Mutating a minibinder against a Mariniradius DUF4440 protein

The target is a DUF4440 domain-containing protein from Mariniradius: MKKLLTLIFISGLFFGEIQGQNTEEKMVSQAFDKLIVGMIKADAMDLSSVVSEDLSYGHSSGVIQDKAAFLQEVVSENPISYQTIERESETVQVSGNTAIMRNLLIIRGLSPTGDPINLRLATLMVWKKEKKQWKLYARQGFRLPA

The starting binder is: SDDEPLPNAEVRRRIEQHMRLLANPDPSELIPAMDAFQDLVRRFRRDRAGLGEESDEDREQREQLKALALGFVLLFQ

Folding the sequences together gives this model.
Amino acid sequence: MKKLLTLIFISGLFFGEIQGQNTEEKMVSQAFDKLIVGMIKADAMDLSSVVSEDLSYGHSSGVIQDKAAFLQEVVSENPISYQTIERESETVQVSGNTAIMRNLLIIRGLSPTGDPINLRLATLMVWKKEKKQWKLYARQGFRLPA
Amino acid sequence: SDDEPLPNAEVRRRIEQHMRLLANPDPSELIPAMDAFQDLVRRFRRDRAGLGEESDEDREQREQLKALALGFVLLFQ
């Protein structure tokens, strides 16, 4: 009886901890949903609401943008106008107020000459929880073969 | 904005500028270069809109602009 109650109590604590992790992972994934919507809409307010003031946004080329440069690029729809951003796999690891996210992204869009763009990226994203909101702190993309 | 037409020689000069930047990117130059490239594409198309057959040089430069556009996209991914 006491050993069974102890095991149930310990399992309940582990379940509650797992439940808390899943909730935070879902919140990070939802923050990425908002980022994706903001990028497709090219909306400065949507984008600004989900990225850190200290954003470091790295591209496959080695180009790195701060928040202002990232917003300017995406809002201008130059060099790419995003049409869809699909995620094939996603992992989220939460540790306190930091999260590591990995995705495989399939991106469709238009070039500056209006030609269709299809890209496949592996990404690493670092999220930080700021005032109860998960914000993108760093991103690095790696272009993959189509 | 500049309303003067861009002759093929000036289009060639600007294409070569963008090609050199893409071959050895300087981060501080990328945003201004993208703005200049977008304007180049717009003016190239405007100046040649409604003309009859496309000259060989115009076709070559149109293809070069498409290749540069892809090059800029790939820098920002």

All structures and binding changes here are computed predictions, not measurements.

Step 1 mutates the binder from V to N at position 73, F to Y at 76 and Q to V at 77. The thing to know about this set is that it greatly weakens the predicted interaction. In the parent sequence, V73 sits against target P79, I80, S111 and I117, while the tail residues F76 and Q77 hydrogen-bond through their backbones to target H59. The variant has no reliable placement. A polar asparagine may suit that largely nonpolar patch poorly, but the three effects cannot be separated.

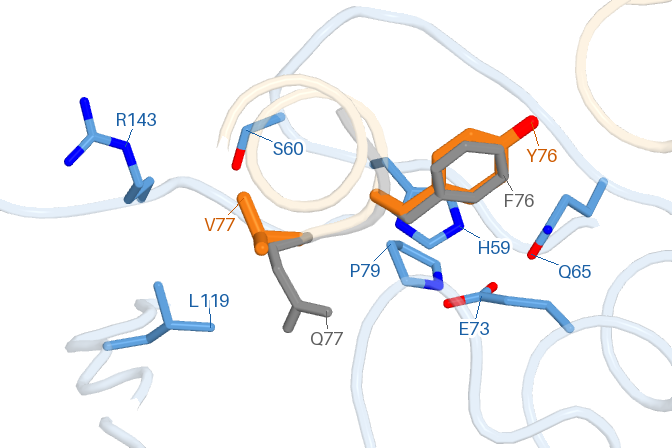
Q to V at 77 and F to Y at 76 near target H59, S60 and P79, with old side chains gray, new ones orange and target residues blue. The close-ups each come from a single predicted structure, whose polar contacts are dashed; the discussion ignores those that don't recur across predictions.

Step 2 changes F to Y at position 37 and Q to Y at 38, both in helix 2. Predicted binding is essentially unaltered. Y37 keeps the contact with target P112, and Y38 lies against target N78 and P112, where glutamine only grazed N78. Small gains elsewhere come with losses at binder A69 and V73, which may cancel them. The parent sequence stays.

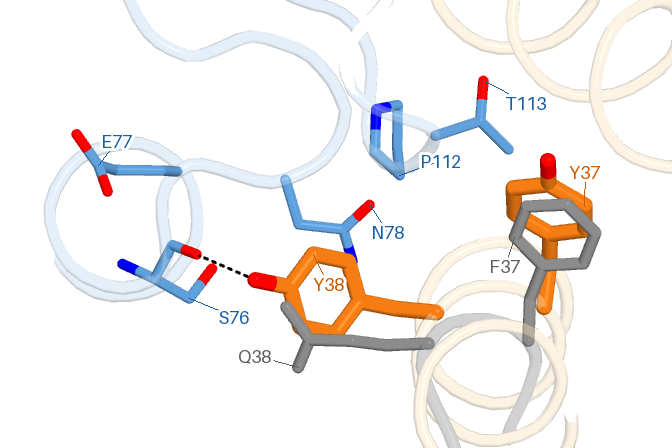
Q to Y at 38 and F to Y at 37 near target N78 and P112.

Step 3 changes R to I at position 45, L to Y at 65 and L to I at 74. In the modelled complex, this variant binds far less favorably than the parent sequence. R45 had hydrogen-bonded to the backbone of target T113, L65 had brushed that residue, and L74 had rested on target R143. With no dependable model of the new interface, the cause stays open.

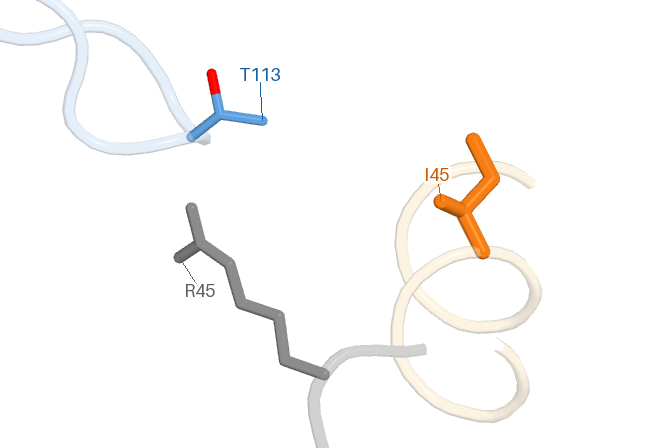
R to I at 45, overlaid on the parent pose, beside target T113.

Step 4 changes R to E at position 45 alone. Against the target, the variant is predicted to perform far worse, and its position is uncertain. Glutamate cannot donate arginine's hydrogen bond to the target T113 backbone, but the larger problem may be the negative charge it brings near a backbone carbonyl.

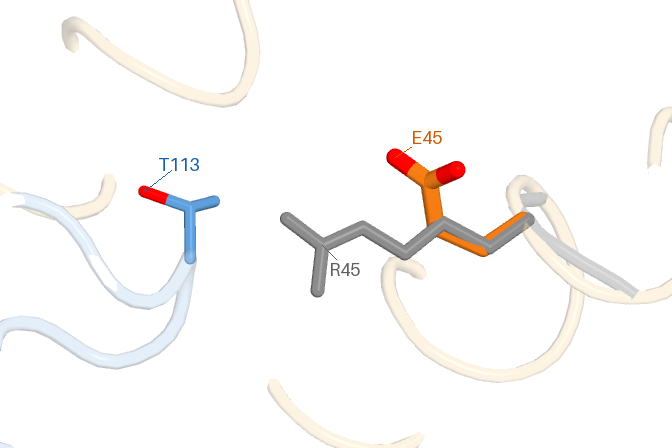
R to E at 45, overlaid on the parent pose, beside target T113.

Step 5 changes R to S at position 45 and L to G at 65. The pair sharply weakens the predicted interaction and leaves no settled arrangement. Both original residues touch target T113, though L65 only lightly. Glycine tends to destabilize helices, so a loosened helix 3 is one possible explanation.

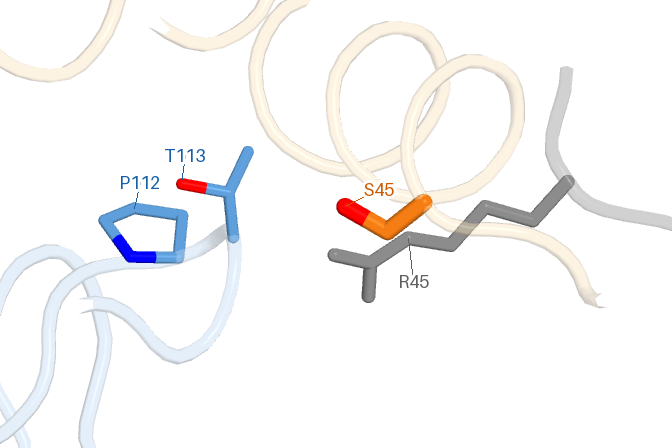
R to S at 45, overlaid on the parent pose, near target P112 and T113.

Step 6 changes A to K at position 69 and L to Y at 74. The model returns severely impaired binding. The small A69 fits against target P112 and T113, where lysine may lack room, and tyrosine adds bulk where L74 met target R143. The new complex is too uncertain to confirm either idea.

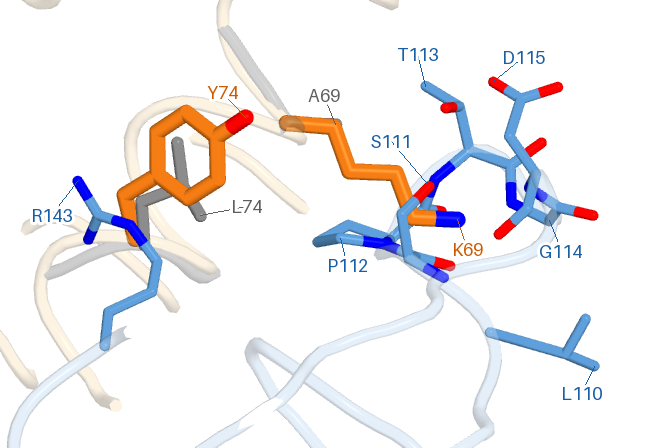
L to Y at 74 and A to K at 69, overlaid on the parent pose, near target P112, T113 and R143.

Step 7 changes L to K at position 65 and F to T at 76. In the computed complex, the variant binds much less favorably and cannot be placed reliably. L65 makes little contact with the target, whereas the F76 ring lies among target H59, Q65, E73 and P79. Threonine probably cannot cover that surface, although the lysine may also contribute.

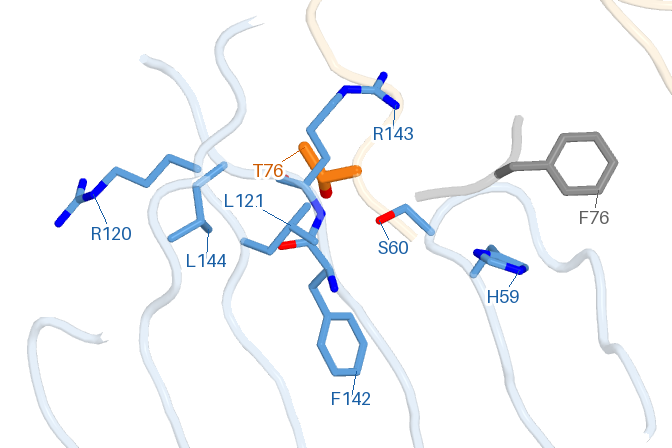
F to T at 76, overlaid on the parent pose, near target H59, S60 and R143.

Step 8 changes F to S at position 37 and A to K at 69. This variant is expected to perform far worse than the parent sequence, with no clear binding geometry. Both original side chains touch target P112, whose ring suits nonpolar partners. Lysine at 69 has now appeared in two large losses, but never by itself.

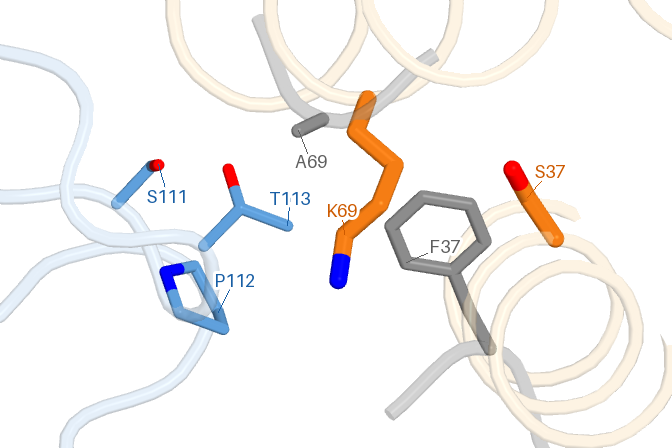
A to K at 69 and F to S at 37 near target S111, P112 and T113.

Step 9 changes M to F at position 34 and L to I at 74. Together they greatly weaken the predicted interaction. F34 keeps methionine's backbone hydrogen bond to target N78 and its packing with N78 and P79, and I74 still meets target R143. Only the contact between binder K66 and target T113 disappears, so the contacts do not explain so large a drop.

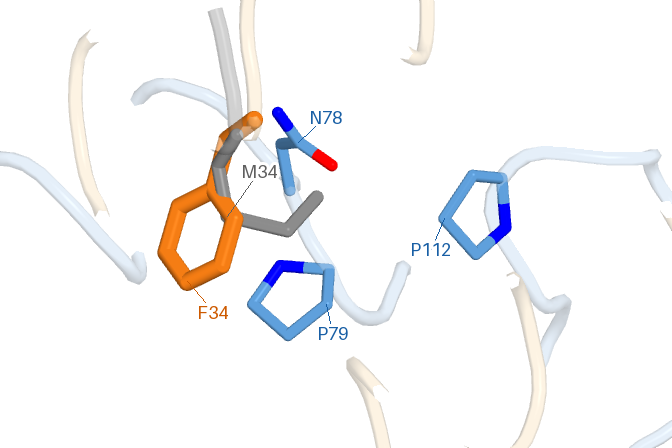
M to F at 34 near target N78, P79 and P112.

Step 10 changes M to E at position 34, F to H at 37 and Q to H at 38. Modelled binding is badly impaired, and the binder finds no definite position. This face of helix 2 had met target N78, P79 and P112. Replacing two hydrophobic side chains with polar ones, including an acid near target E77, may be responsible.

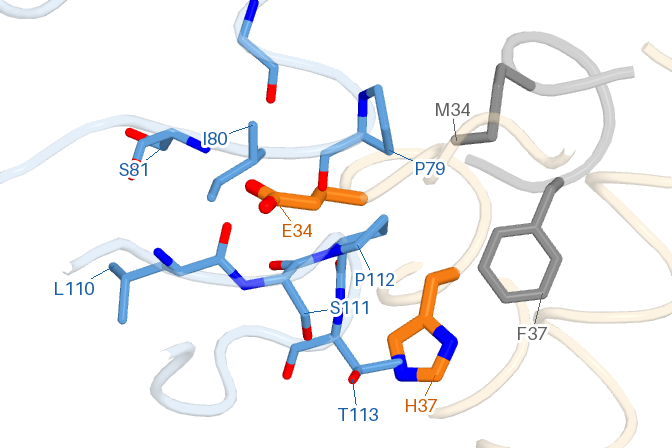
M to E at 34 and F to H at 37, overlaid on the parent pose, near target E77, P79 and P112.

Step 11 changes R to S at position 45 and L to R at 74. In the modelled complex, the variant binds more favorably and becomes the parent sequence. S45 gives up the hydrogen bond to target T113 and makes no lasting contact, while R74 lies against target R143 as leucine did. Arginines can stack despite their like charges, but the contacts do not explain the gain. The bond from position 45 is evidently dispensable here, which casts suspicion on the charge in step 4 and the glycine in step 5.

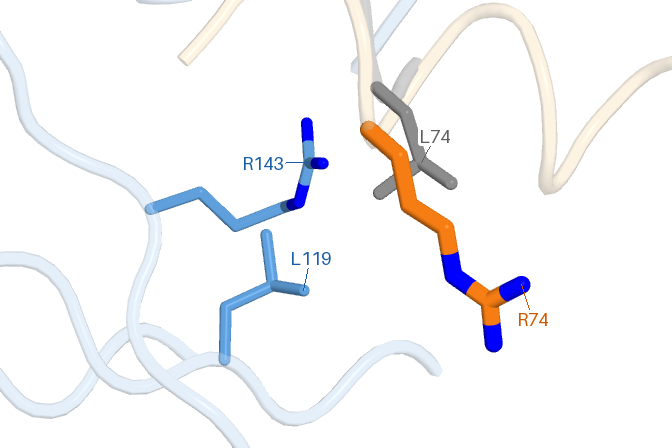
L to R at 74 near target L119 and R143.

Step 12 changes V to R at position 41 and L to G at 75. Against the target, the variant is predicted to perform far worse and has no trustworthy placement. V41 had touched target T113, and L75 had touched target S61 and hydrogen-bonded to it through the backbone. Arginine may crowd the first site, or glycine may fray the end of helix 3.

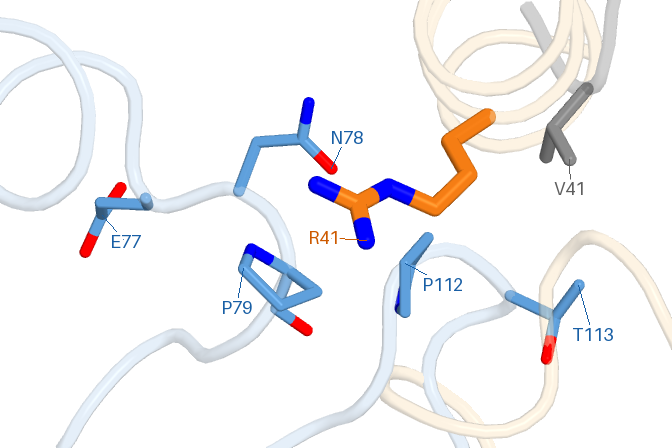
V to R at 41, overlaid on the parent pose, near target P112 and T113.

Step 13 changes V to I at position 73. This one added carbon weakens the predicted interaction, and the parent sequence stays. I73 keeps target P79, S111, I117 and L119 but loses I80, and binder A69 loses target T113. The pocket seems sized for valine, with the larger residue nudging the helix away.

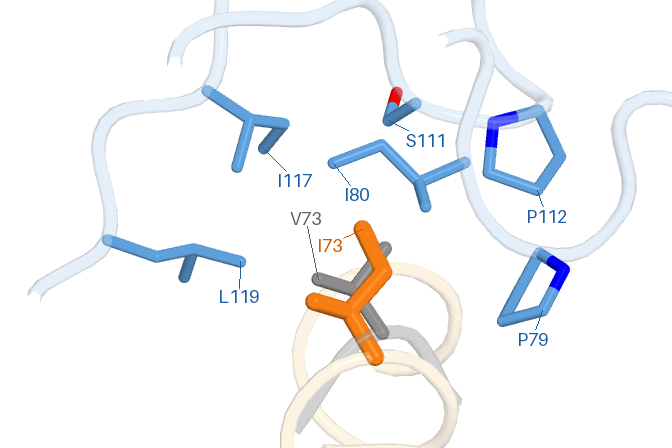
V to I at 73 among target P79, I80, S111, I117 and L119.

Step 14 changes Q to R at position 38. The model returns improved binding, and the mutation is carried forward. Like glutamine, R38 packs against target N78, but it also hydrogen-bonds to the backbone of target S76. Its greater reach plausibly accounts for the gain, and its charge may suit the neighboring target E77.

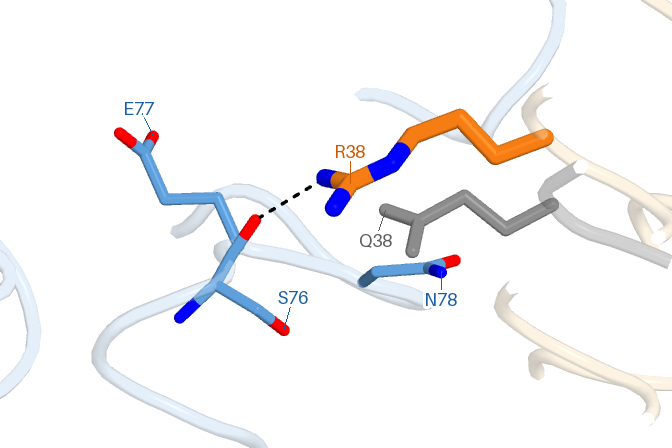
Q to R at 38 near target S76, E77 and N78.

Step 15 changes K to M at position 66, L to S at 75 and Q to L at 77. In the computed complex, this variant binds far less favorably than the parent sequence. M66 keeps target D115 but loses T113, along with the charge that complemented the aspartate. S75 bonds to target S60 and S61. L77 gains target I80 and R139 but drops R143 and the backbone bonds to H59 and S60. Binder R38 loses its new bond, and F37 and A69 leave target P112, suggesting that the whole binder shifts.

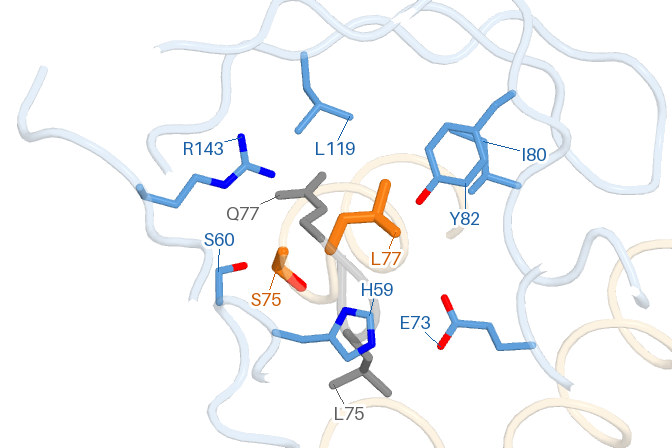
Q to L at 77 and L to S at 75 near target H59, S60, I80 and L119.

Step 16 changes M to K at position 34, L to A at 75 and Q to V at 77. Against the target, the variant is predicted to perform better, and all three mutations are kept. K34 retains only its packing with target N78, and A75 retains the backbone bond to target S61. V77 preserves the backbone bonds to target H59 and S60, adds another to S60, and trades target L119 for L121 while still touching R143. Binder P27 and I31 gain contact with target V63. Valine's preference for an extended backbone may help here, though no mutation is isolated, and its presence suggests that the loss in step 1 came from position 73 or 76.

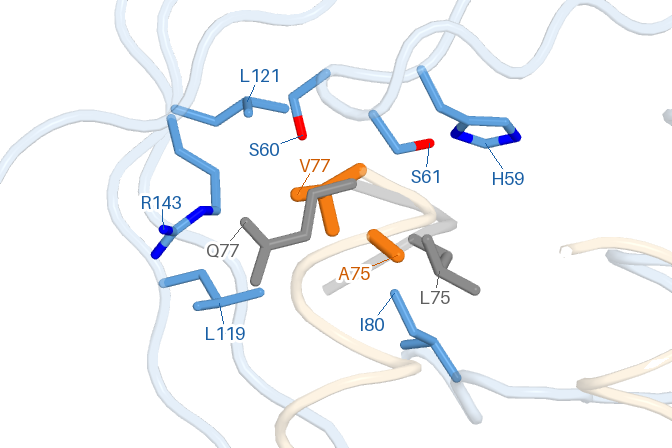
Q to V at 77 and L to A at 75 near target H59, S60, S61 and L121.

The best design, predicted to bind far better than the start, carries K34, R38, S45, R74, A75 and V77: SDDEPLPNAEVRRRIEQHMRLLANPDPSELIPAKDAFRDLVRRFSRDRAGLGEESDEDREQREQLKALALGFVRAFV

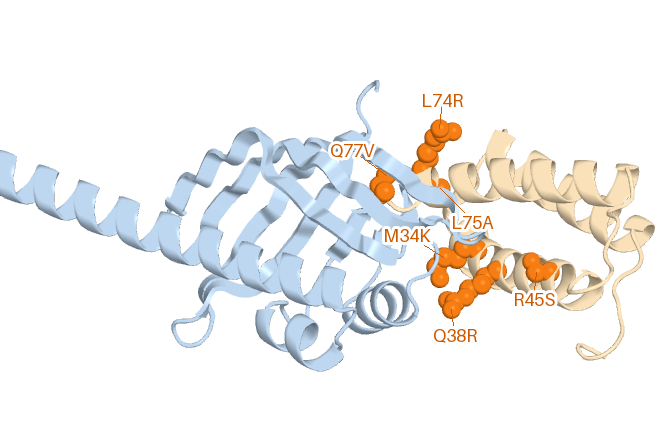
The final complex, with the target pale blue, the binder pale orange and the mutated side chains as orange spheres.

The predictions favor a binder whose residues 74 to 77 offer backbone hydrogen bonds to target H59, S60 and S61. The preferred tail has phenylalanine at 76 against target H59, V63 and P79, and accepts alanine at 75 and valine at 77. In helix 3, the models favor valine over isoleucine at 73, against target I80, S111 and I117, and retain a small A69 at target P112 and T113, K66 beside target D115 and R74 on target R143.

In helix 2, the clearest predicted benefit is arginine at 38, reaching the target S76 backbone. An aromatic residue at 37 covers target P112, V41 meets target T113, K34 and D35 engage target N78, and the nonpolar P27, L30 and I31 gather around target V63.

The predictions argue against glutamate at 45 and extra bulk at 73. Lysine at 69, glycine in helix 3 and replacements for F76 also look risky, although each was tried only alongside other mutations.